Reshaping a nanobody against a Pseudomonas DUF3077 protein

The surface this nanobody covers is mostly helical, a patch of hydrophobic side chains bordered by histidines and charged residues. It belongs to a DUF3077 domain-containing protein from Pseudomonas.

The target sequence: MTDIAFLPEEAKQRWRDLTHAMAIMGLGHLARLYGQLEGYIMALLDFGRVTAPQGKQLLKAAADLFAQCRSEYLKHKQKPRRHIAGAVGERIEQSQRRSQRVC

The starting nanobody: QVQLVETGGGLVQAGGSLRLSCAASGSTLSNYYVGWFRQAPGKEREFVATILGSEVSTYYADSVKGRFTISRDNGKNMVYLQMHSLKPEDTAIYYCAAWDKSKFVLIFRLKYWGQGTQVTVSS

The two are predicted to dock like this:
């Protein structure tokens, strides 16, 4: 988790909101959310709310998170998945295929 | 640990409106981010809407932007999804999910889900 303690409180909240959105909204929204986060960091730099080294660290952290989220979304795209409310975990092991039990 | 129950689903004509509710118990939603997801038959569960910090921190899937509004009432421990201009493509089971505000979490590790409420939009 990236240390953002140096950010103003409003910026911490925005960072958390955008990074959480990247992690949950799916592959189809990821690039746009990353662009929003990157643009926000550039604005912090432009208006002197962070130092240049701090801005560089935030940009790197955002890029690393983008790569992590993208990798995770792509991995799950390759698996059959069934997500039914409340019943997480073992549900994936229940065969959608016709697993034949020995008789 | 938080328990979630969705209500408000039903059958509605295209162009109609519905309001879904997500009631939480066992813990207050003030410690959680909440999102709505949906799953149509034969499709993967997909993101619909989330409310992360304040009302200005709402995010929507492109397919529902401008038609759906998520809102939160911490006093009632409720999250709502107001749906307008419903289309047959919105037909799905709708689920709410919650995750701890203090922890970064990927969608694939979300643990607290409701049982779902069916929304059916007829043409």
């Amino acid at each position: 988790m990236t240390d953002i303690a140096f950010l103003p409180e409003e910026a911490k909240q925005r960072w958390r909101d955008l990074t959480h959105a990247m992690a949950i909204m799916g592959l189809g929204h990821l690039a746009r959310l990353y662009g929003q986060l990157e643009g926000y960091i550039m604005a912090l730099l432009d208006f002197g709310r962070v130092t240049a080294p701090q801005g560089k660290q935030l940009l790197k952290a955002a890029a690393d998170l983008f790569a992590q989220c993208r990798s995770e979304y792509l991995k799950h795209k390759q698996k059959p998945r069934r997500h039914i409310a409340g019943a997480v975990g073992e549900r994936i092991e229940q065969s959608q295929r016709r697993s034949q039990r020995v008789c | 640990q938080v328990q979630l129950v969705e209500t408000g689903g039903g059958l509605v004509q295209a162009g109609g409106s519905l309001r879904l509710s997500c009631a939480a118990s066992g813990s207050t939603l003030s410690n959680y981010y909440v999102g709505w997801f949906r799953q149509a038959p034969g499709k993967e569960r997909e993101f619909v809407a989330t409310i992360l910090g304040s009302e200005v921190s709402t995010y929507y899937a492109d397919s529902v932007k401008g038609r759906f509004t998520i809102s939160r009432d911490n006093g009632k421990n409720m999250v709502y999804l107001q749906m307008h201009s419903l289309k047959p493509e919105d037909t799905a089971i709708y689920y709410c999910a919650a995750w701890d505000k203090s922890k970064f979490v990927l969608i694939f590790r979300l643990k607290y889900w409701g049982q779902g409420t069916q929304v059916t939009v007829s043409s």

Numbering runs sequentially along each chain, without an antibody scheme. Every structure here is computed, as is every verdict on whether binding rises, falls or holds; nothing is measured. Each mutant is built on and compared with the template, the best design so far, which changes only when a mutant surpasses it.

1. Problem. In the binder's CDR2, Gly53 grazes target Gln13 and Asp17. What is the predicted verdict on G53P: tighter, looser or the same binding? Solution. Far looser. The proline finds no steady contact, and the binder shifts. Its Tyr33 gains a hydrogen bond to the backbone of target Arg16, but its Arg45, Tyr59 and Asp62 lose contacts with target Ile84, Leu18 and His29, respectively. Proline may forbid a backbone shape that glycine allows.

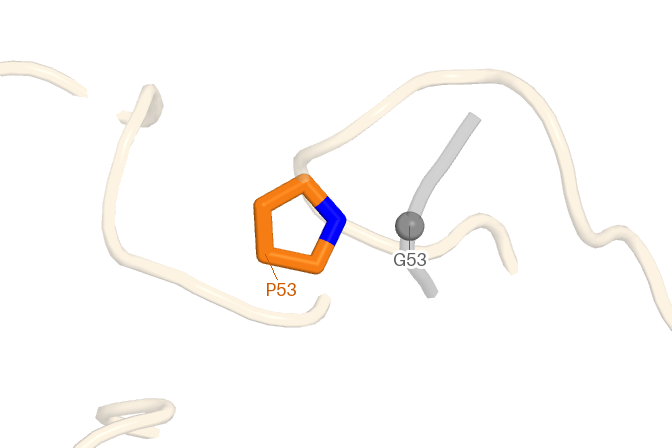
G53P, with the old binder laid onto the new pose and no target residue near enough to draw; close-ups show old side chains gray, new ones orange and target residues blue. Dashes in these pictures mark polar contacts in a single prediction; some don't hold up in repeat predictions, and the text doesn't count them.

2. Problem. Binder Ser57, in CDR2, hydrogen-bonds to target Asp17, while Leu110, in CDR3, brushes target Val88. Should we expect S57T with L110W to keep, gain or lose binding? Solution. It is likely to lose a great deal. The mutant cannot be placed on the target with confidence, so its contacts tell us little. Both replacements add bulk, and either could be responsible.

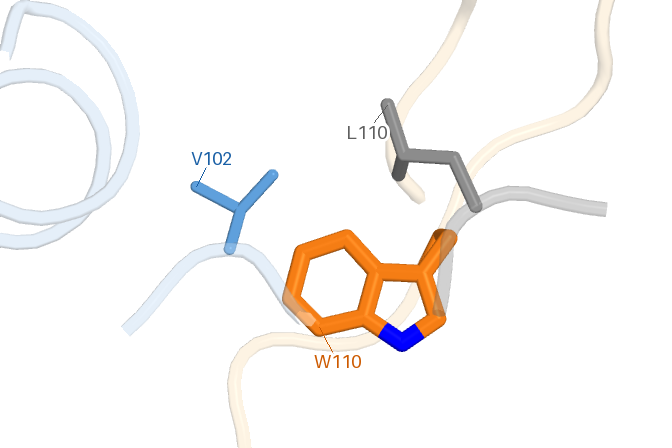
L110W, shown with target Val102.

3. Problem. Binder Leu52, in CDR2, rests on target Asp17 and Ala21; Phe108, in CDR3, lies against target Glu72, Tyr73 and His76. Do L52N and F108Y improve the binder? Solution. It appears not; predicted binding worsens. Asn52 hydrogen-bonds to Asp17, and Tyr108 keeps Tyr73 and His76 but leaves Glu72. In the shifted pose, binder Tyr33 gains hydrogen bonds while Thr50 and Tyr59 lose hydrophobic contacts. The new polar bonds may not repay that lost packing.

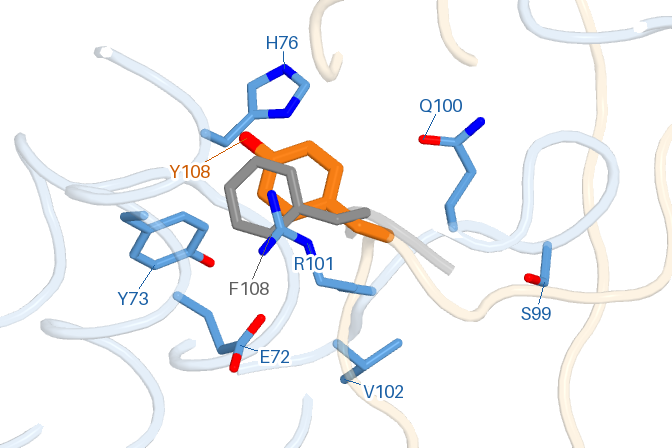
F108Y, with target residues including Glu72, Tyr73 and His76.

4. Problem. Tyr59, in the binder's CDR2, spreads over target Leu18, Ala21, Met25 and Leu33. Is Y59W modelled as tighter, looser or the same? Solution. About the same. The pose shifts, and the tryptophan trades Ala21 for target Arg14 while holding the leucines and methionine. Either ring seems able to cover this hydrophobic patch.

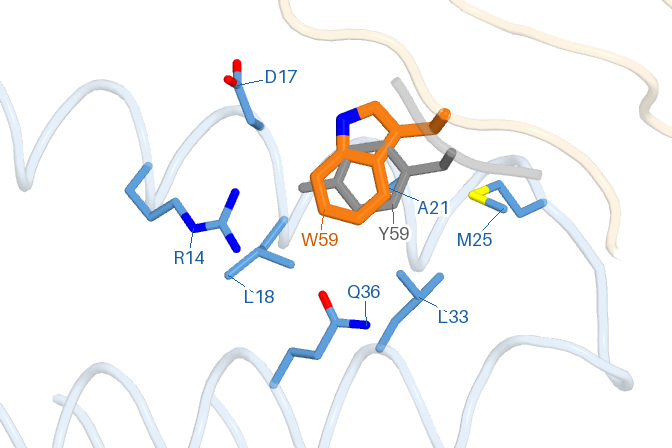
Y59W, with target residues including Arg14, Leu18, Met25 and Leu33.

5. Problem. Tyr33, in the binder's CDR1, leans on target His20. Is Y33W expected to keep, gain or lose binding? Solution. It is likely to keep it. Tryptophan also leans on His20. As the pose adjusts, target Ile24 exchanges binder Thr50 for Phe37 and Leu110, and binder Trp99 loses its hydrogen bond to His20. One aromatic face plausibly substitutes for another, with the other changes roughly cancelling.

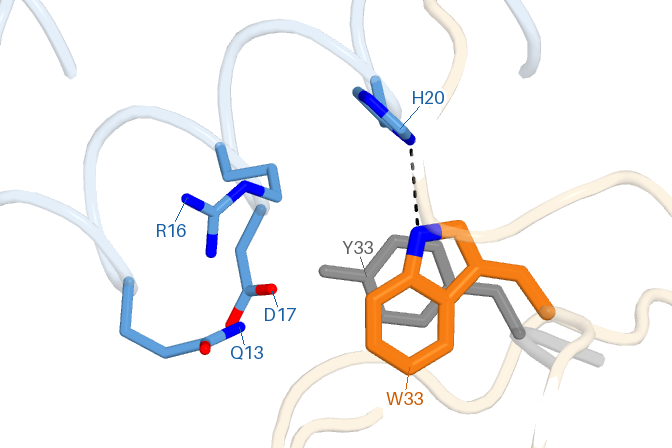
Y33W, with target Gln13, Arg16, Asp17 and His20.

6. Problem. Binder Leu52 sits on target Asp17 and Ala21, and Lys101, in CDR3, only skims target His20. Is the binder better with L52G and K101R? Solution. Apparently not; it is predicted to bind more weakly. Gly52 scarcely reaches Asp17, while Arg101 hydrogen-bonds to target Gln13. The pose moves, and again binder Tyr33 gains hydrogen bonds as Thr50 and Tyr59 lose packing. The resemblance to mutant 3 suggests that position 52 needs hydrophobic bulk, though neither mutant isolates it.

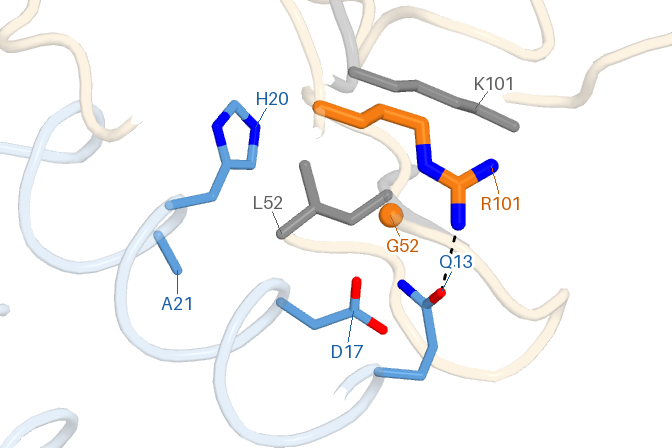
L52G and K101R, with target Gln13, Asp17, His20 and Ala21.

7. Problem. Take the same binder residues, Leu52 on target Asp17 and Ala21, and Lys101 at the edge of target His20. What is the computed verdict on L52F with K101P? Solution. Tighter, and this mutant becomes the template. In a shifted pose, Phe52 covers His20 as well as Asp17 and Ala21, while Pro101 still only skims His20. The ring may fill space along the helix, and proline may stiffen CDR3, but their shares cannot be separated.

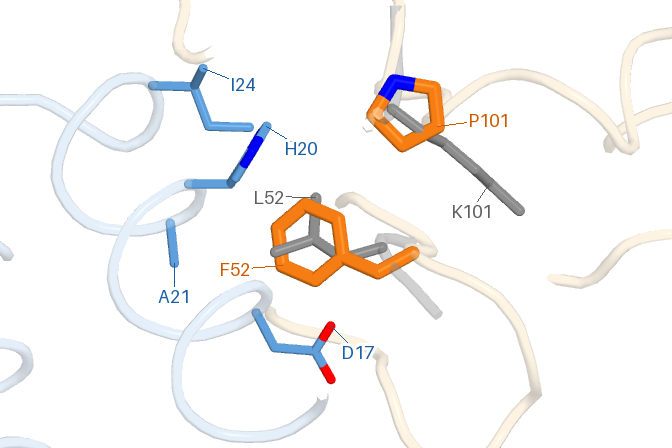
L52F and K101P, with target Asp17, His20, Ala21 and Ile24.

8. Problem. Binder Phe108 still lies against target Glu72, Tyr73 and His76. Would we expect F108Y alone to keep, gain or lose binding? Solution. It is likely to keep it. The pose shifts, and the tyrosine leaves Glu72 but stays on Tyr73 and His76. The hydroxyl seems tolerated, which points to L52N as the costly replacement in mutant 3, albeit on an earlier template.

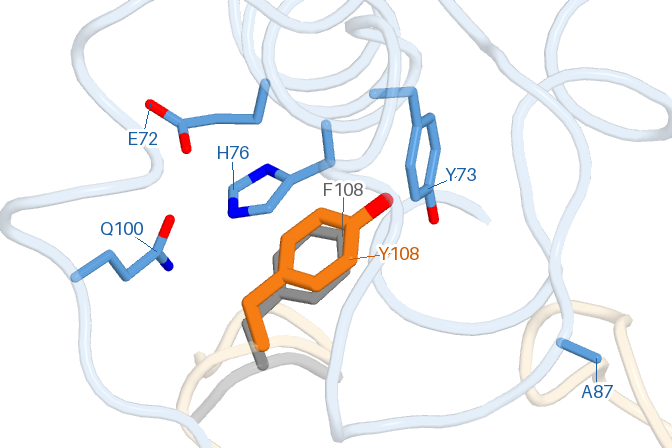
F108Y, with target residues including Glu72, Tyr73 and His76.

9. Problem. Binder Tyr59 now covers target Leu18, Met25 and Leu33, and Ser102, in CDR3, has only glancing contact with target Met1. Do Y59W and S102I make an improvement? Solution. It appears not; predicted binding falls sharply. Yet in the altered pose Trp59 adds target Asp17 and Ala21, and Ile102 still just grazes Met1, so the contacts do not explain the fall. Y59W was neutral earlier, which casts suspicion on S102I, but the template has since changed.

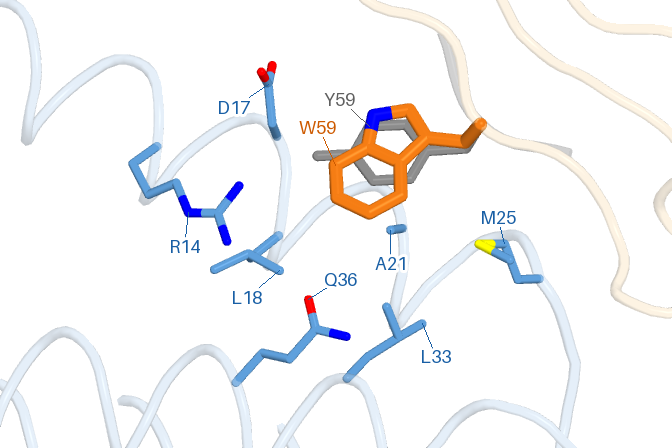
Y59W, with target residues including Asp17, Leu18, Ala21, Met25 and Leu33.

10. Problem. Return to binder Tyr33, resting on target His20. Tighter, looser or the same: what is predicted for Y33K? Solution. Much looser. Lysine still reaches His20, though the pose shifts. A flexible chain is probably a poor substitute for a flat ring against histidine, and its positive charge may be unwelcome near target Arg16.

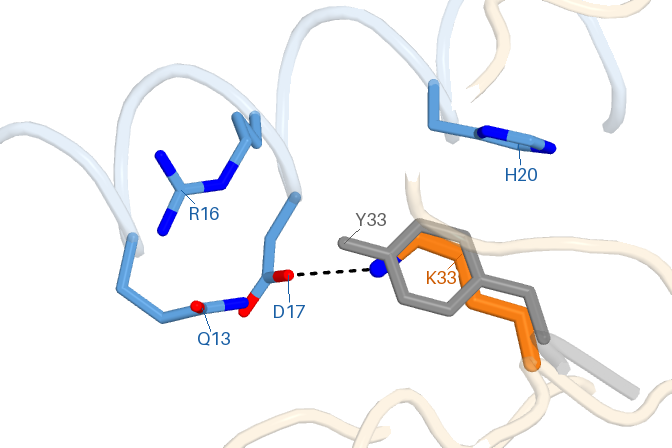
Y33K, with target Gln13, Arg16, Asp17 and His20.

11. Problem. Binder Phe52 covers target Asp17, His20 and Ala21. Is F52Y likely to keep, gain or lose binding? Solution. It is expected to lose heavily. Tyr52 abandons those residues for target Gln13, the pose moves, and target Ile24 swaps binder Thr50 for Leu110. The site apparently has no room or no suitable partner for the hydroxyl, although the same addition was tolerated at binder position 108.

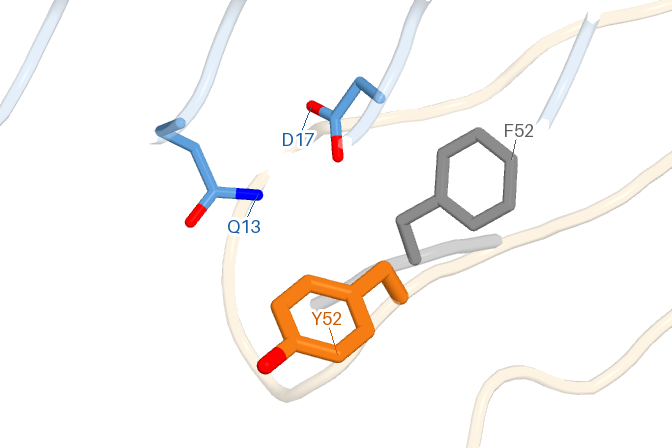
F52Y, with the old binder laid onto the new pose, beside target Gln13 and Asp17.

12. Problem. In the binder's CDR3, Phe104 contacts target Thr19, Ala23 and Leu65, and Leu106 contacts target Ala23 and Glu72. Is the binder improved by F104I and L106I? Solution. The prediction says so, and this is the new template. Ile104 trades Ala23 for target His20 and Val102; Ile106 adds target Tyr73 and Cys103. The pose shifts, and Glu72 loses binder Phe108 but forms a salt bridge with binder Arg109. Target Ile24 again exchanges binder Thr50 for Leu110. The branched side chains may seat the loop better between the helices, but credit belongs to the pair.

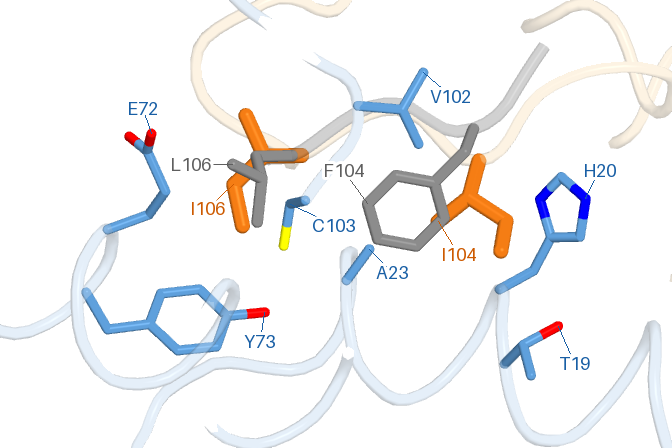
F104I and L106I, with target residues including Thr19, His20, Ala23, Glu72 and Tyr73.

13. Problem. Binder Ile106 touches target Ala23, Glu72, Tyr73 and Cys103, while Phe108 lies on Tyr73 and His76. What verdict is computed for I106L with F108G? Solution. Looser. Leu106 exchanges Tyr73 and Cys103 for target Cys69, and Gly108 holds nothing steadily. Binder Ile104 leaves target His20, and the salt bridge from binder Arg109 disappears. Removing the ring is a plausible cause, but the return to leucine may contribute.

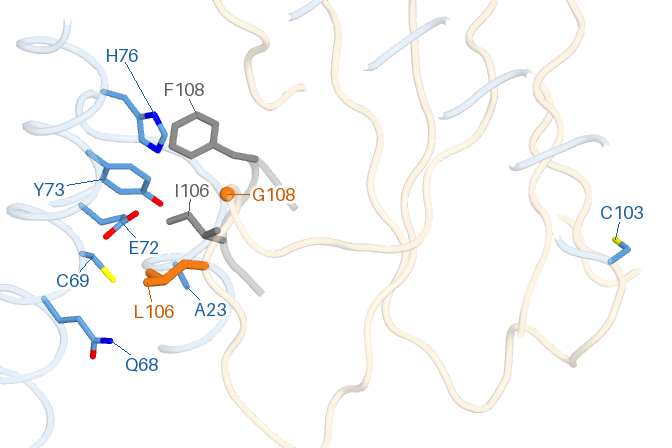
I106L and F108G, with target residues including Ala23, Cys69, Glu72, Tyr73 and His76.

14. Problem. Consider binder Phe108 by itself, against target Tyr73 and His76. Do we expect F108L to keep, gain or lose binding? Solution. It is likely to lose much of it. Leucine merely brushes those residues and target Ile24 and Gly26. The pose shifts, breaking the backbone-to-backbone hydrogen bond between binder Ile107 and target Ala23. Since tyrosine was tolerated here, the site seems to ask for an aromatic ring, beyond mere hydrophobicity.

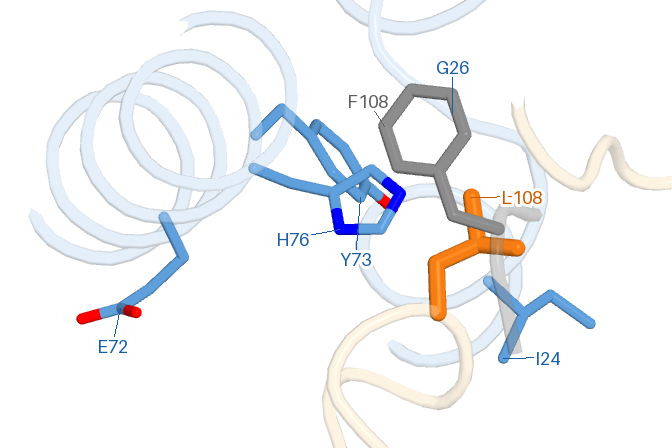
F108L, with target Ile24, Gly26, Glu72, Tyr73 and His76.

15. Problem. The template retains Tyr33 against target His20. Does Y33T improve the binder? Solution. It appears not; modelled binding is far worse. Threonine makes no lasting contact, binder Trp99 loses its hydrogen bond to His20, and binder Ile106 leaves target Cys103. Tryptophan lost that same bond without penalty, so the missing ring is the likelier cause, consistent with the lysine result.

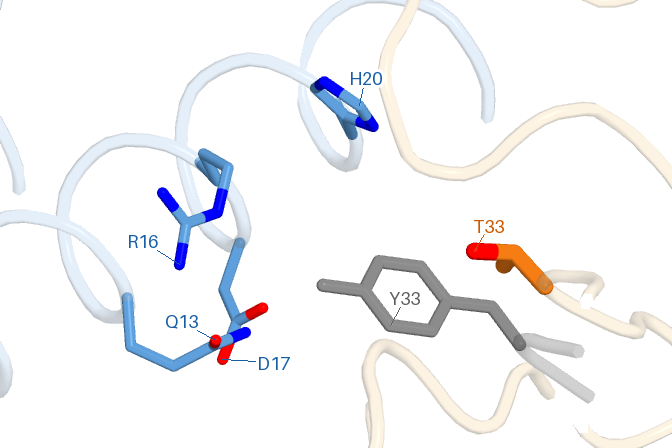
Y33T, with target Gln13, Arg16, Asp17 and His20.

16. Problem. Lys111, in the binder's CDR3, has no steady contact with the target. Is K111P predicted to be tighter, looser or the same? Solution. Tighter, and it becomes the template. Proline makes no steady contact either, though binder Thr50 regains target Ile24. The contacts explain little; proline may help hold the loop in its bound shape.

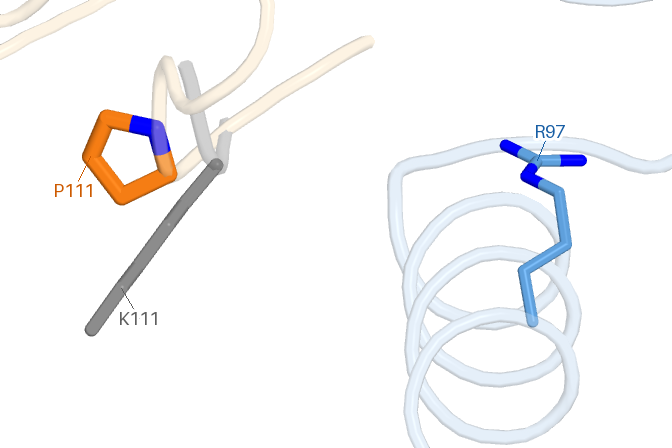
K111P, shown with target Arg97.

Mutant 16 is the best design overall, carrying L52F, K101P, F104I, L106I and K111P. Its interface is modelled with confidence, and it is predicted to bind far better than the starting nanobody.

The final sequence: QVQLVETGGGLVQAGGSLRLSCAASGSTLSNYYVGWFRQAPGKEREFVATIFGSEVSTYYADSVKGRFTISRDNGKNMVYLQMHSLKPEDTAIYYCAAWDPSKIVIIFRLPYWGQGTQVTVSS

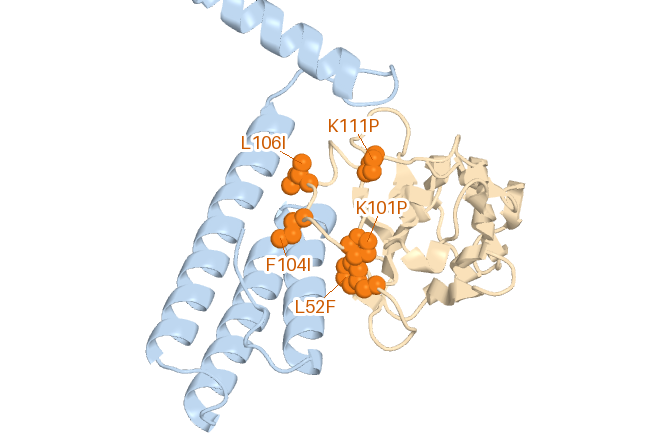
The whole final complex, with the target pale blue, the binder pale orange and side chains that differ from the start as orange spheres.

What, then, does this target want? The predictions favor aromatic rings against its helices: tyrosine or tryptophan at binder position 33 for target His20, and phenylalanine or tyrosine at 108 for target Tyr73 and His76. Phenylalanine suits binder position 52, over target Asp17, His20 and Ala21. Tyrosine at 59 covers target Leu18, Met25 and Leu33, where tryptophan is a less certain alternative.

In the binder's CDR3, they favor the isoleucine pair at 104 and 106 around target Thr19 and Ala23, proline at 111, and proline at 101 in company with Phe52. The final model also surrounds target Ile24 with binder side chains, including Phe47, Trp99 and Ile107, and keeps the backbone bond from Ile107 to target Ala23. Salt bridges join binder Glu44, Asp62 and Arg109 to target Arg81, Arg32 and Glu72, respectively, though their individual worth is untested.

The predictions disfavor proline at binder position 53, tyrosine at 52, and giving up the ring at 33 or 108. Small or polar residues at 52, isoleucine at 102, and S57T with L110W are suspect, on evidence from paired replacements only. Above all, they favor well-fitted packing over hydrogen bonds gained at its expense.